Target, the biotin carboxyl carrier protein subunit of an Actinomycetes acetyl-CoA carboxylase: MSSTLQAVTSDIPALVQEVMAEKGRRVSEGDILLILEAMKMEIPVFAETDGYVAEVHVGAGDLVREEQTVITLAT

Starting binder, a nanobody (VHH): EVQLVESGGGVVQPGGSLRLSCVASRIGYRIRTAAWYRQTPGNQRDWLATINKDGRTHYADSVKGRFTVSRDNAKNTVYLQMNSLRPEDTALYYCRDLRNGYWGQGTLVTVSS

Residues are numbered sequentially along each chain, not by an antibody scheme. Every structure and outcome here is a computed prediction, and no binding was measured.

The site centers on the target's loop from S28 to I32, which carries the acidic E29 and D31. Nearby lie the target's D50 and the hydrophobic M41, P44 and F46. At the start, the binder's R32 and R99 form salt bridges with E29, its R56 with D31, and its K53 with D50, while its W47 rests against I32 and P44. Each trial mutates the working design, the best one so far.

## Trial 1: H58Y+R99K

True or false: H58Y+R99K is predicted to weaken the binder's hold on the target. False, predicted binding becomes stronger.

In the binder's CDR2, H58 lies against the target's I32. Y58 keeps that contact, packs against D31 as well, and hydrogen-bonds to it. In CDR3, K99 still touches the target's E29 but trades the arginine's salt bridge for a hydrogen bond to the backbone of E48. Tyrosine's ring and hydroxyl seem well matched to a hydrophobic residue beside an acid, though the credit cannot be divided between the mutations. Both enter the working design.

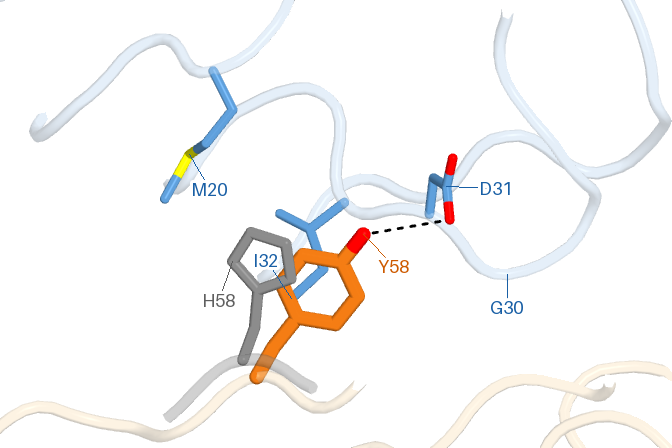
H58Y beside the target's G30, D31 and I32, with the old side chain in gray, the new one in orange and target residues in blue. These views use one predicted model apiece and draw its polar contacts as dashes; only those that persist from model to model count as bonds in the text.

## Trial 2: T50L+K99N

True or false: T50L+K99N would boost predicted affinity. False, it goes down.

The binder settles into a different pose. Its CDR2 residue T50 only grazes the target's G30, whereas L50 lies against M20. N99 leaves the target's E29 and E48 for hydrogen bonds with E22 and R25. Added bulk at 50 or lost charge at 99 could each disturb the original fit. Neither mutation is kept.

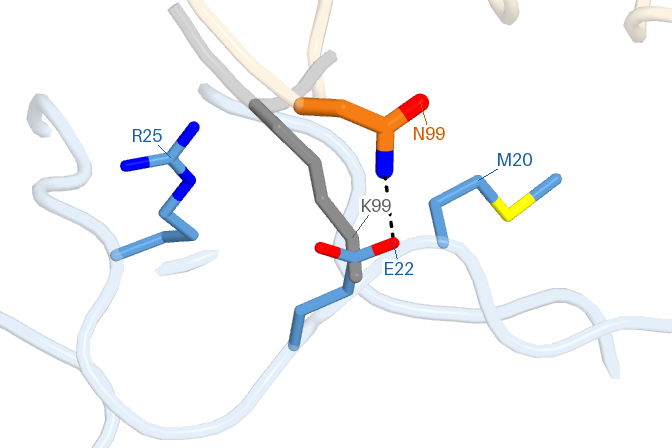
K99N near the target's M20, E22 and R25, with the old binder laid onto the new pose.

## Trial 3: R56Y

Does R56Y make this a weaker binder in the model? Yes, weaker.

R56, in the binder's CDR2, forms a salt bridge with the target's D31. With tyrosine there, the model finds no reliable placement for the binder. A neutral ring cannot balance the aspartate's charge, which probably explains the loss. R56 stays.

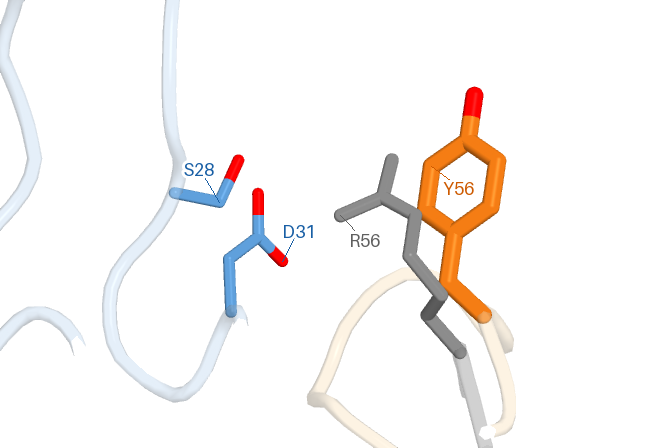
R56Y with the target's S28 and D31.

## Trial 4: Y58I

Briefly, what does Y58I do to predicted binding? It impairs it severely.

The binder's Y58 covers the target's D31 and I32 and hydrogen-bonds to D31. The isoleucine variant has no dependable pose. Isoleucine is hydrophobic, but it is shorter and has no polar tip, so it likely cannot serve both neighbors. Y58 remains.

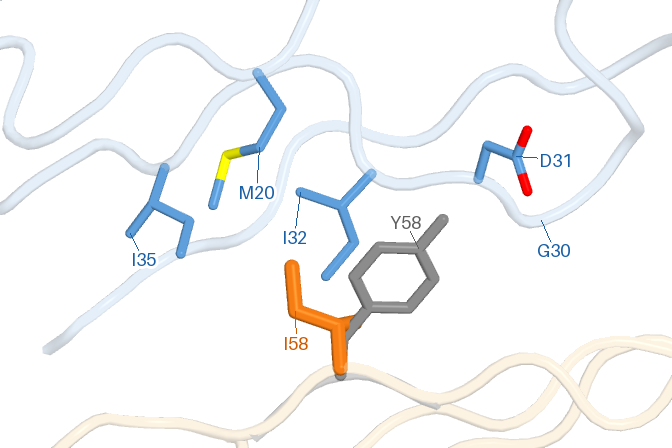
Y58I laid onto the earlier design's pose, near the target's D31, I32 and I35.

## Trial 5: Y58D

Is Y58D a predicted improvement over the working design? No, it is a step backward.

The pose again becomes uncertain. Aspartate removes the ring that rests on the target's I32 and would put a negative charge near D31, where tyrosine offers a hydrogen bond. Both effects are plausibly unfavorable, and the mutation is dropped.

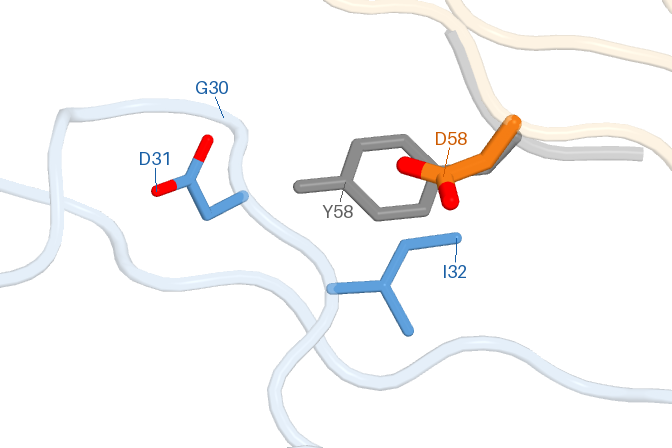
Y58D with the target's G30, D31 and I32.

## Trial 6: R32S+K99G

Up, down or flat: how does R32S+K99G affect computed binding? Down, by a wide margin.

The binder's R32, in CDR1, pairs with the target's E29, while its K99 touches E29 and reaches the backbone of E48. Without them, no convincing complex emerges. Stripping two positive side chains from around one glutamate is a likely cause, though their separate shares are unknown. Both original residues stay.

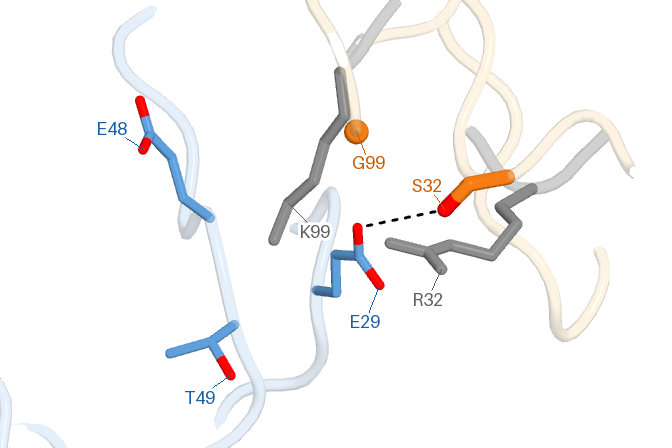
R32S+K99G near the target's E29, E48 and T49.

## Trial 7: R56F

True or false: R56F weakens predicted binding. True, it becomes weaker.

The binder's F56 makes only marginal contact with the target's D31, where arginine forms a salt bridge. As with tyrosine, an aromatic ring appears to be a poor substitute for a positive charge. The working design is unchanged.

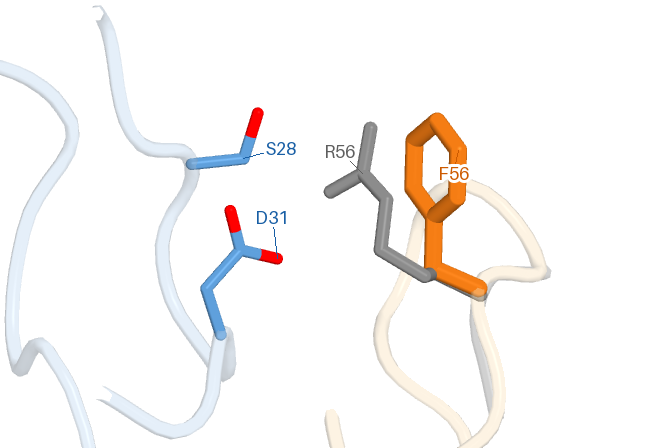
R56F with the target's S28 and D31.

## Trial 8: Y58N

True or false: Y58N would raise the modelled affinity. False, it falls.

The binder's N58 still touches the target's I32 but loses both the packing and the hydrogen bond with D31. Asparagine can donate hydrogen bonds, so the trouble is probably its short reach and small surface. Tyrosine is retained.

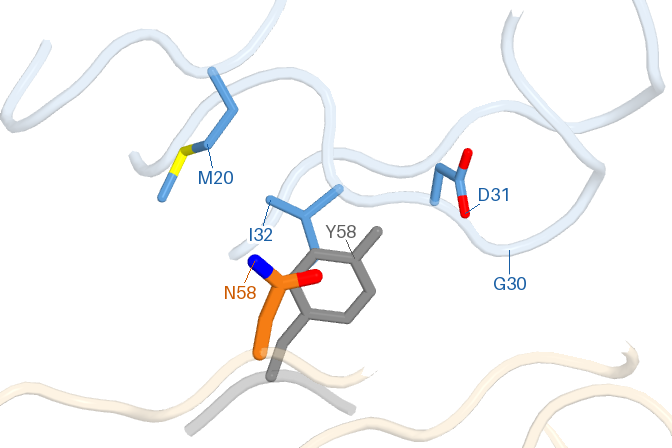
Y58N with the target's G30, D31 and I32.

## Trial 9: N52G+R56A

Is N52G+R56A expected to make the binder weaker? Yes, much weaker.

In the binder's CDR2, N52 sits against the target's G30 and hydrogen-bonds to D31, the partner of R56. Glycine and alanine can supply neither the side-chain hydrogen bond nor the salt bridge, and the model cannot place the variant with confidence. Glycine may also loosen the loop, but N52G is not tested alone. The pair is discarded.

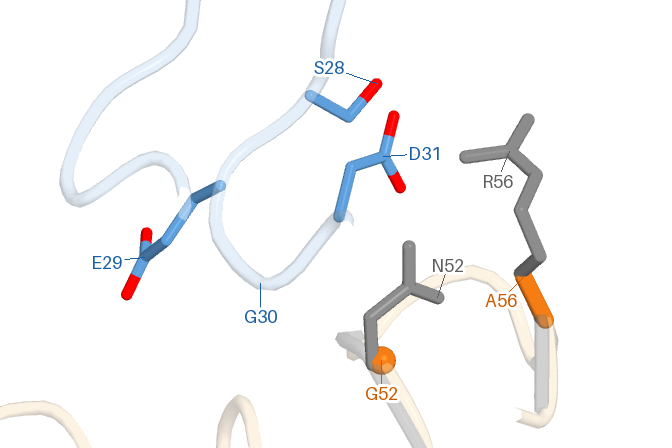
N52G+R56A laid onto the earlier design's pose, beside the target's S28, E29, G30 and D31.

## Trial 10: K53Y

In brief, how does K53Y bear on predicted binding? It does heavy damage.

K53, also in the binder's CDR2, forms a salt bridge with the target's D50. This single mutation leaves the binder without a trustworthy pose. The lost charge pairing is a likely reason, and a rigid ring may also fit badly where a flexible lysine lies. K53 stays.

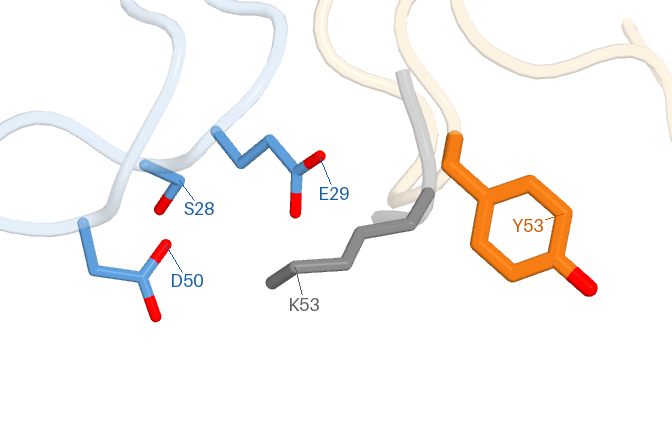
K53Y near the target's S28, E29 and D50.

## Trial 11: Y58G

Does Y58G improve on the working design's predicted binding? No, it is a long step backward.

Glycine removes the whole side chain that meets the target's D31 and I32, and no settled pose results. This fits the idea that the binder needs both bulk and reach at 58. The mutation is not carried forward.

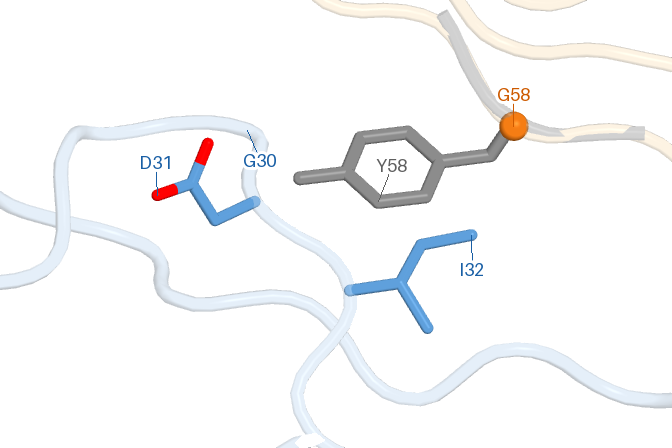
Y58G laid onto the earlier design's pose, with the target's G30, D31 and I32.

## Trial 12: R56L

Up, down or flat: where does R56L send predicted binding? Down.

The binder's L56 merely brushes the target's D31, and the salt bridge is gone. An aliphatic side chain fails here as the aromatic ones do, suggesting that hydrophobic bulk offers little beside this carboxylate. Arginine is kept.

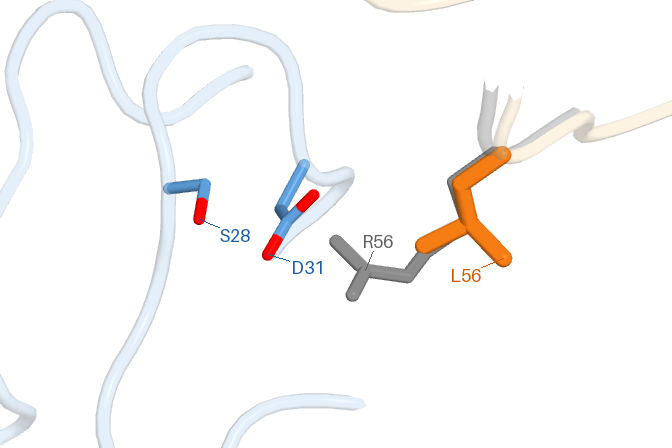
R56L with the target's S28 and D31.

## Trial 13: R32H+R56N

True or false: R32H+R56N gives a weaker binder in the model. True, predicted binding weakens.

The binder's H32 has no lasting contact with the target, so the salt bridge to E29 disappears. N56 still engages the target's D31, but through a hydrogen bond instead of a salt bridge. Shorter, largely neutral side chains seem unable to replace the two arginines, although either swap could dominate the loss. Neither is adopted.

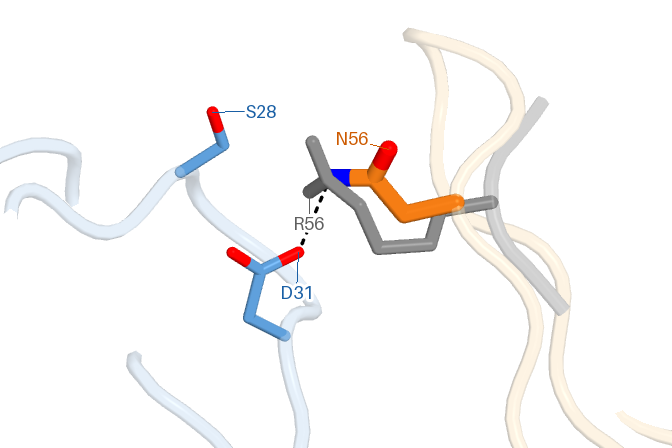
R56N with the target's S28 and D31.

## Trial 14: R56K+Y58F

True or false: R56K+Y58F would boost computed affinity. False, it drops.

The binder's K56 preserves the salt bridge with the target's D31 and packs against it. F58 still covers D31 and I32 but has no hydroxyl for the hydrogen bond. That missing bond is the most visible loss, yet lysine may also pair less well than arginine, and this trial cannot separate the two. R56 and Y58 remain.

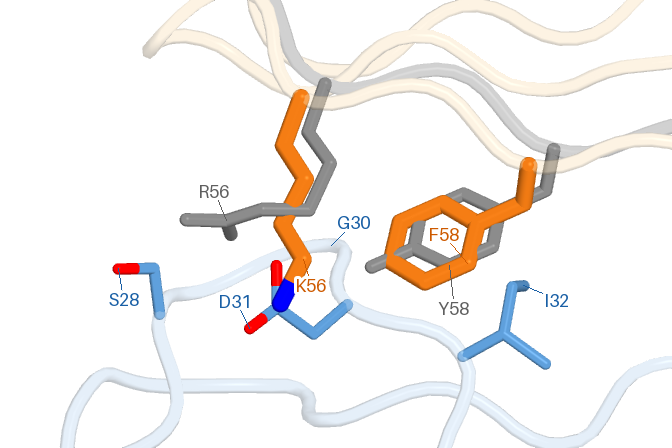
R56K+Y58F with the target's S28, G30, D31 and I32.

## Trial 15: T33S

Does T33S make this binder weaker in the prediction? No, far stronger.

In the working design's CDR1, T33 rests against the target's G30. S33 instead packs against E29 and hydrogen-bonds to it. CDR2 gains contacts too: the binder's N52 now packs against D31, and its K53 lies against E29 and forms a backbone-to-backbone hydrogen bond with it. Removing threonine's methyl group while keeping a hydroxyl probably lets the target's loop sit closer. T33S joins the working design.

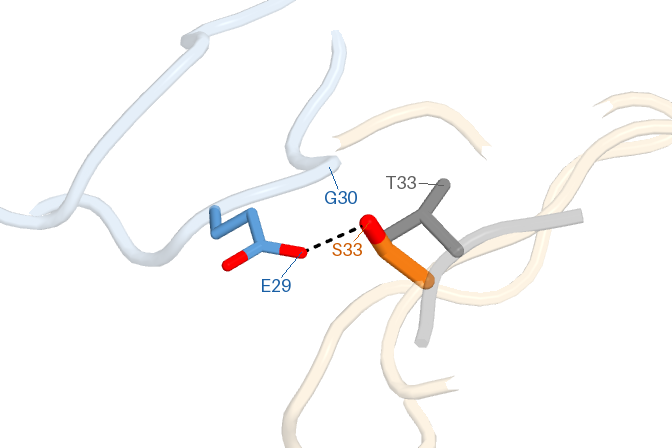
T33S with the target's E29 and G30.

## Trial 16: L98I

Briefly, what is the effect of L98I on predicted binding? It improves it.

In the binder's CDR3, L98 packs against the target's F46. I98 keeps this hydrophobic contact and adds one with G30, while the binder's R32 gains packing against E29. Isoleucine is the same size as leucine but branches nearer the backbone, which may fill this space better. The mutation is kept.

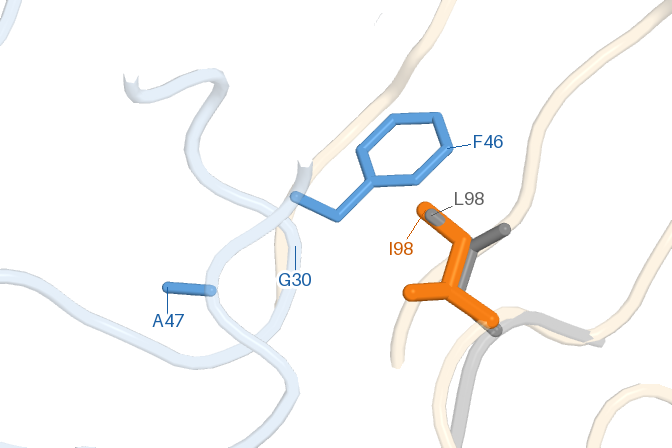
L98I with the target's G30, F46 and A47.

## The final design

The best design overall carries T33S+H58Y+L98I+R99K. It is predicted to bind far better than the starting nanobody, and the model is confident in its interface.

Final sequence: EVQLVESGGGVVQPGGSLRLSCVASRIGYRIRSAAWYRQTPGNQRDWLATINKDGRTYYADSVKGRFTVSRDNAKNTVYLQMNSLRPEDTALYYCRDIKNGYWGQGTLVTVSS

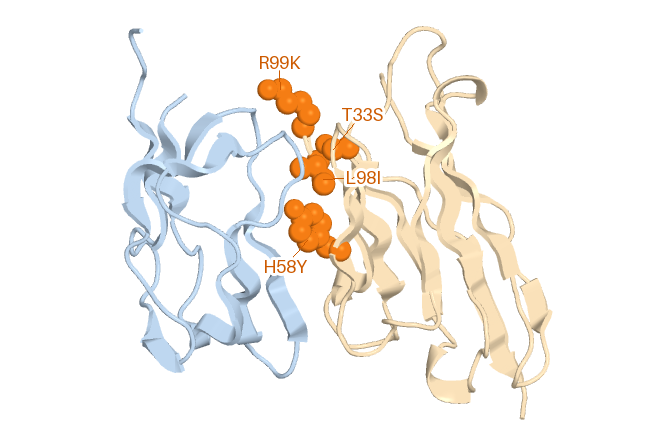
The whole final complex, with the target in pale blue, the binder in pale orange and the side chains that differ from the start as orange spheres.

The predictions favor a binder that meets the target's acids with long, positive side chains: R32 at E29, K53 at D50 and R56 at D31, with K99 lying between E29 and the backbone of E48. The evidence is most direct at binder positions 53 and 56, since 32 and 99 change only in pairs.

They also favor a close fit around the target's E29 to I32. That means a small hydroxyl side chain at binder position 33, isoleucine at 98 against G30 and F46, and tyrosine at 58 to cover I32 while hydrogen-bonding to D31. The binder's N52 adds another hydrogen bond to D31. Its framework residues Q44, D46 and W47 cover the target's hydrophobic patch, including I35, M39, M41 and P44, but their importance is untested.

The changes to avoid, on these predictions, are aromatic or aliphatic replacements for the binder's R56, tyrosine at 53, shorter or acidic side chains at 58, and removing several partners of the target's E29 or D31 at once.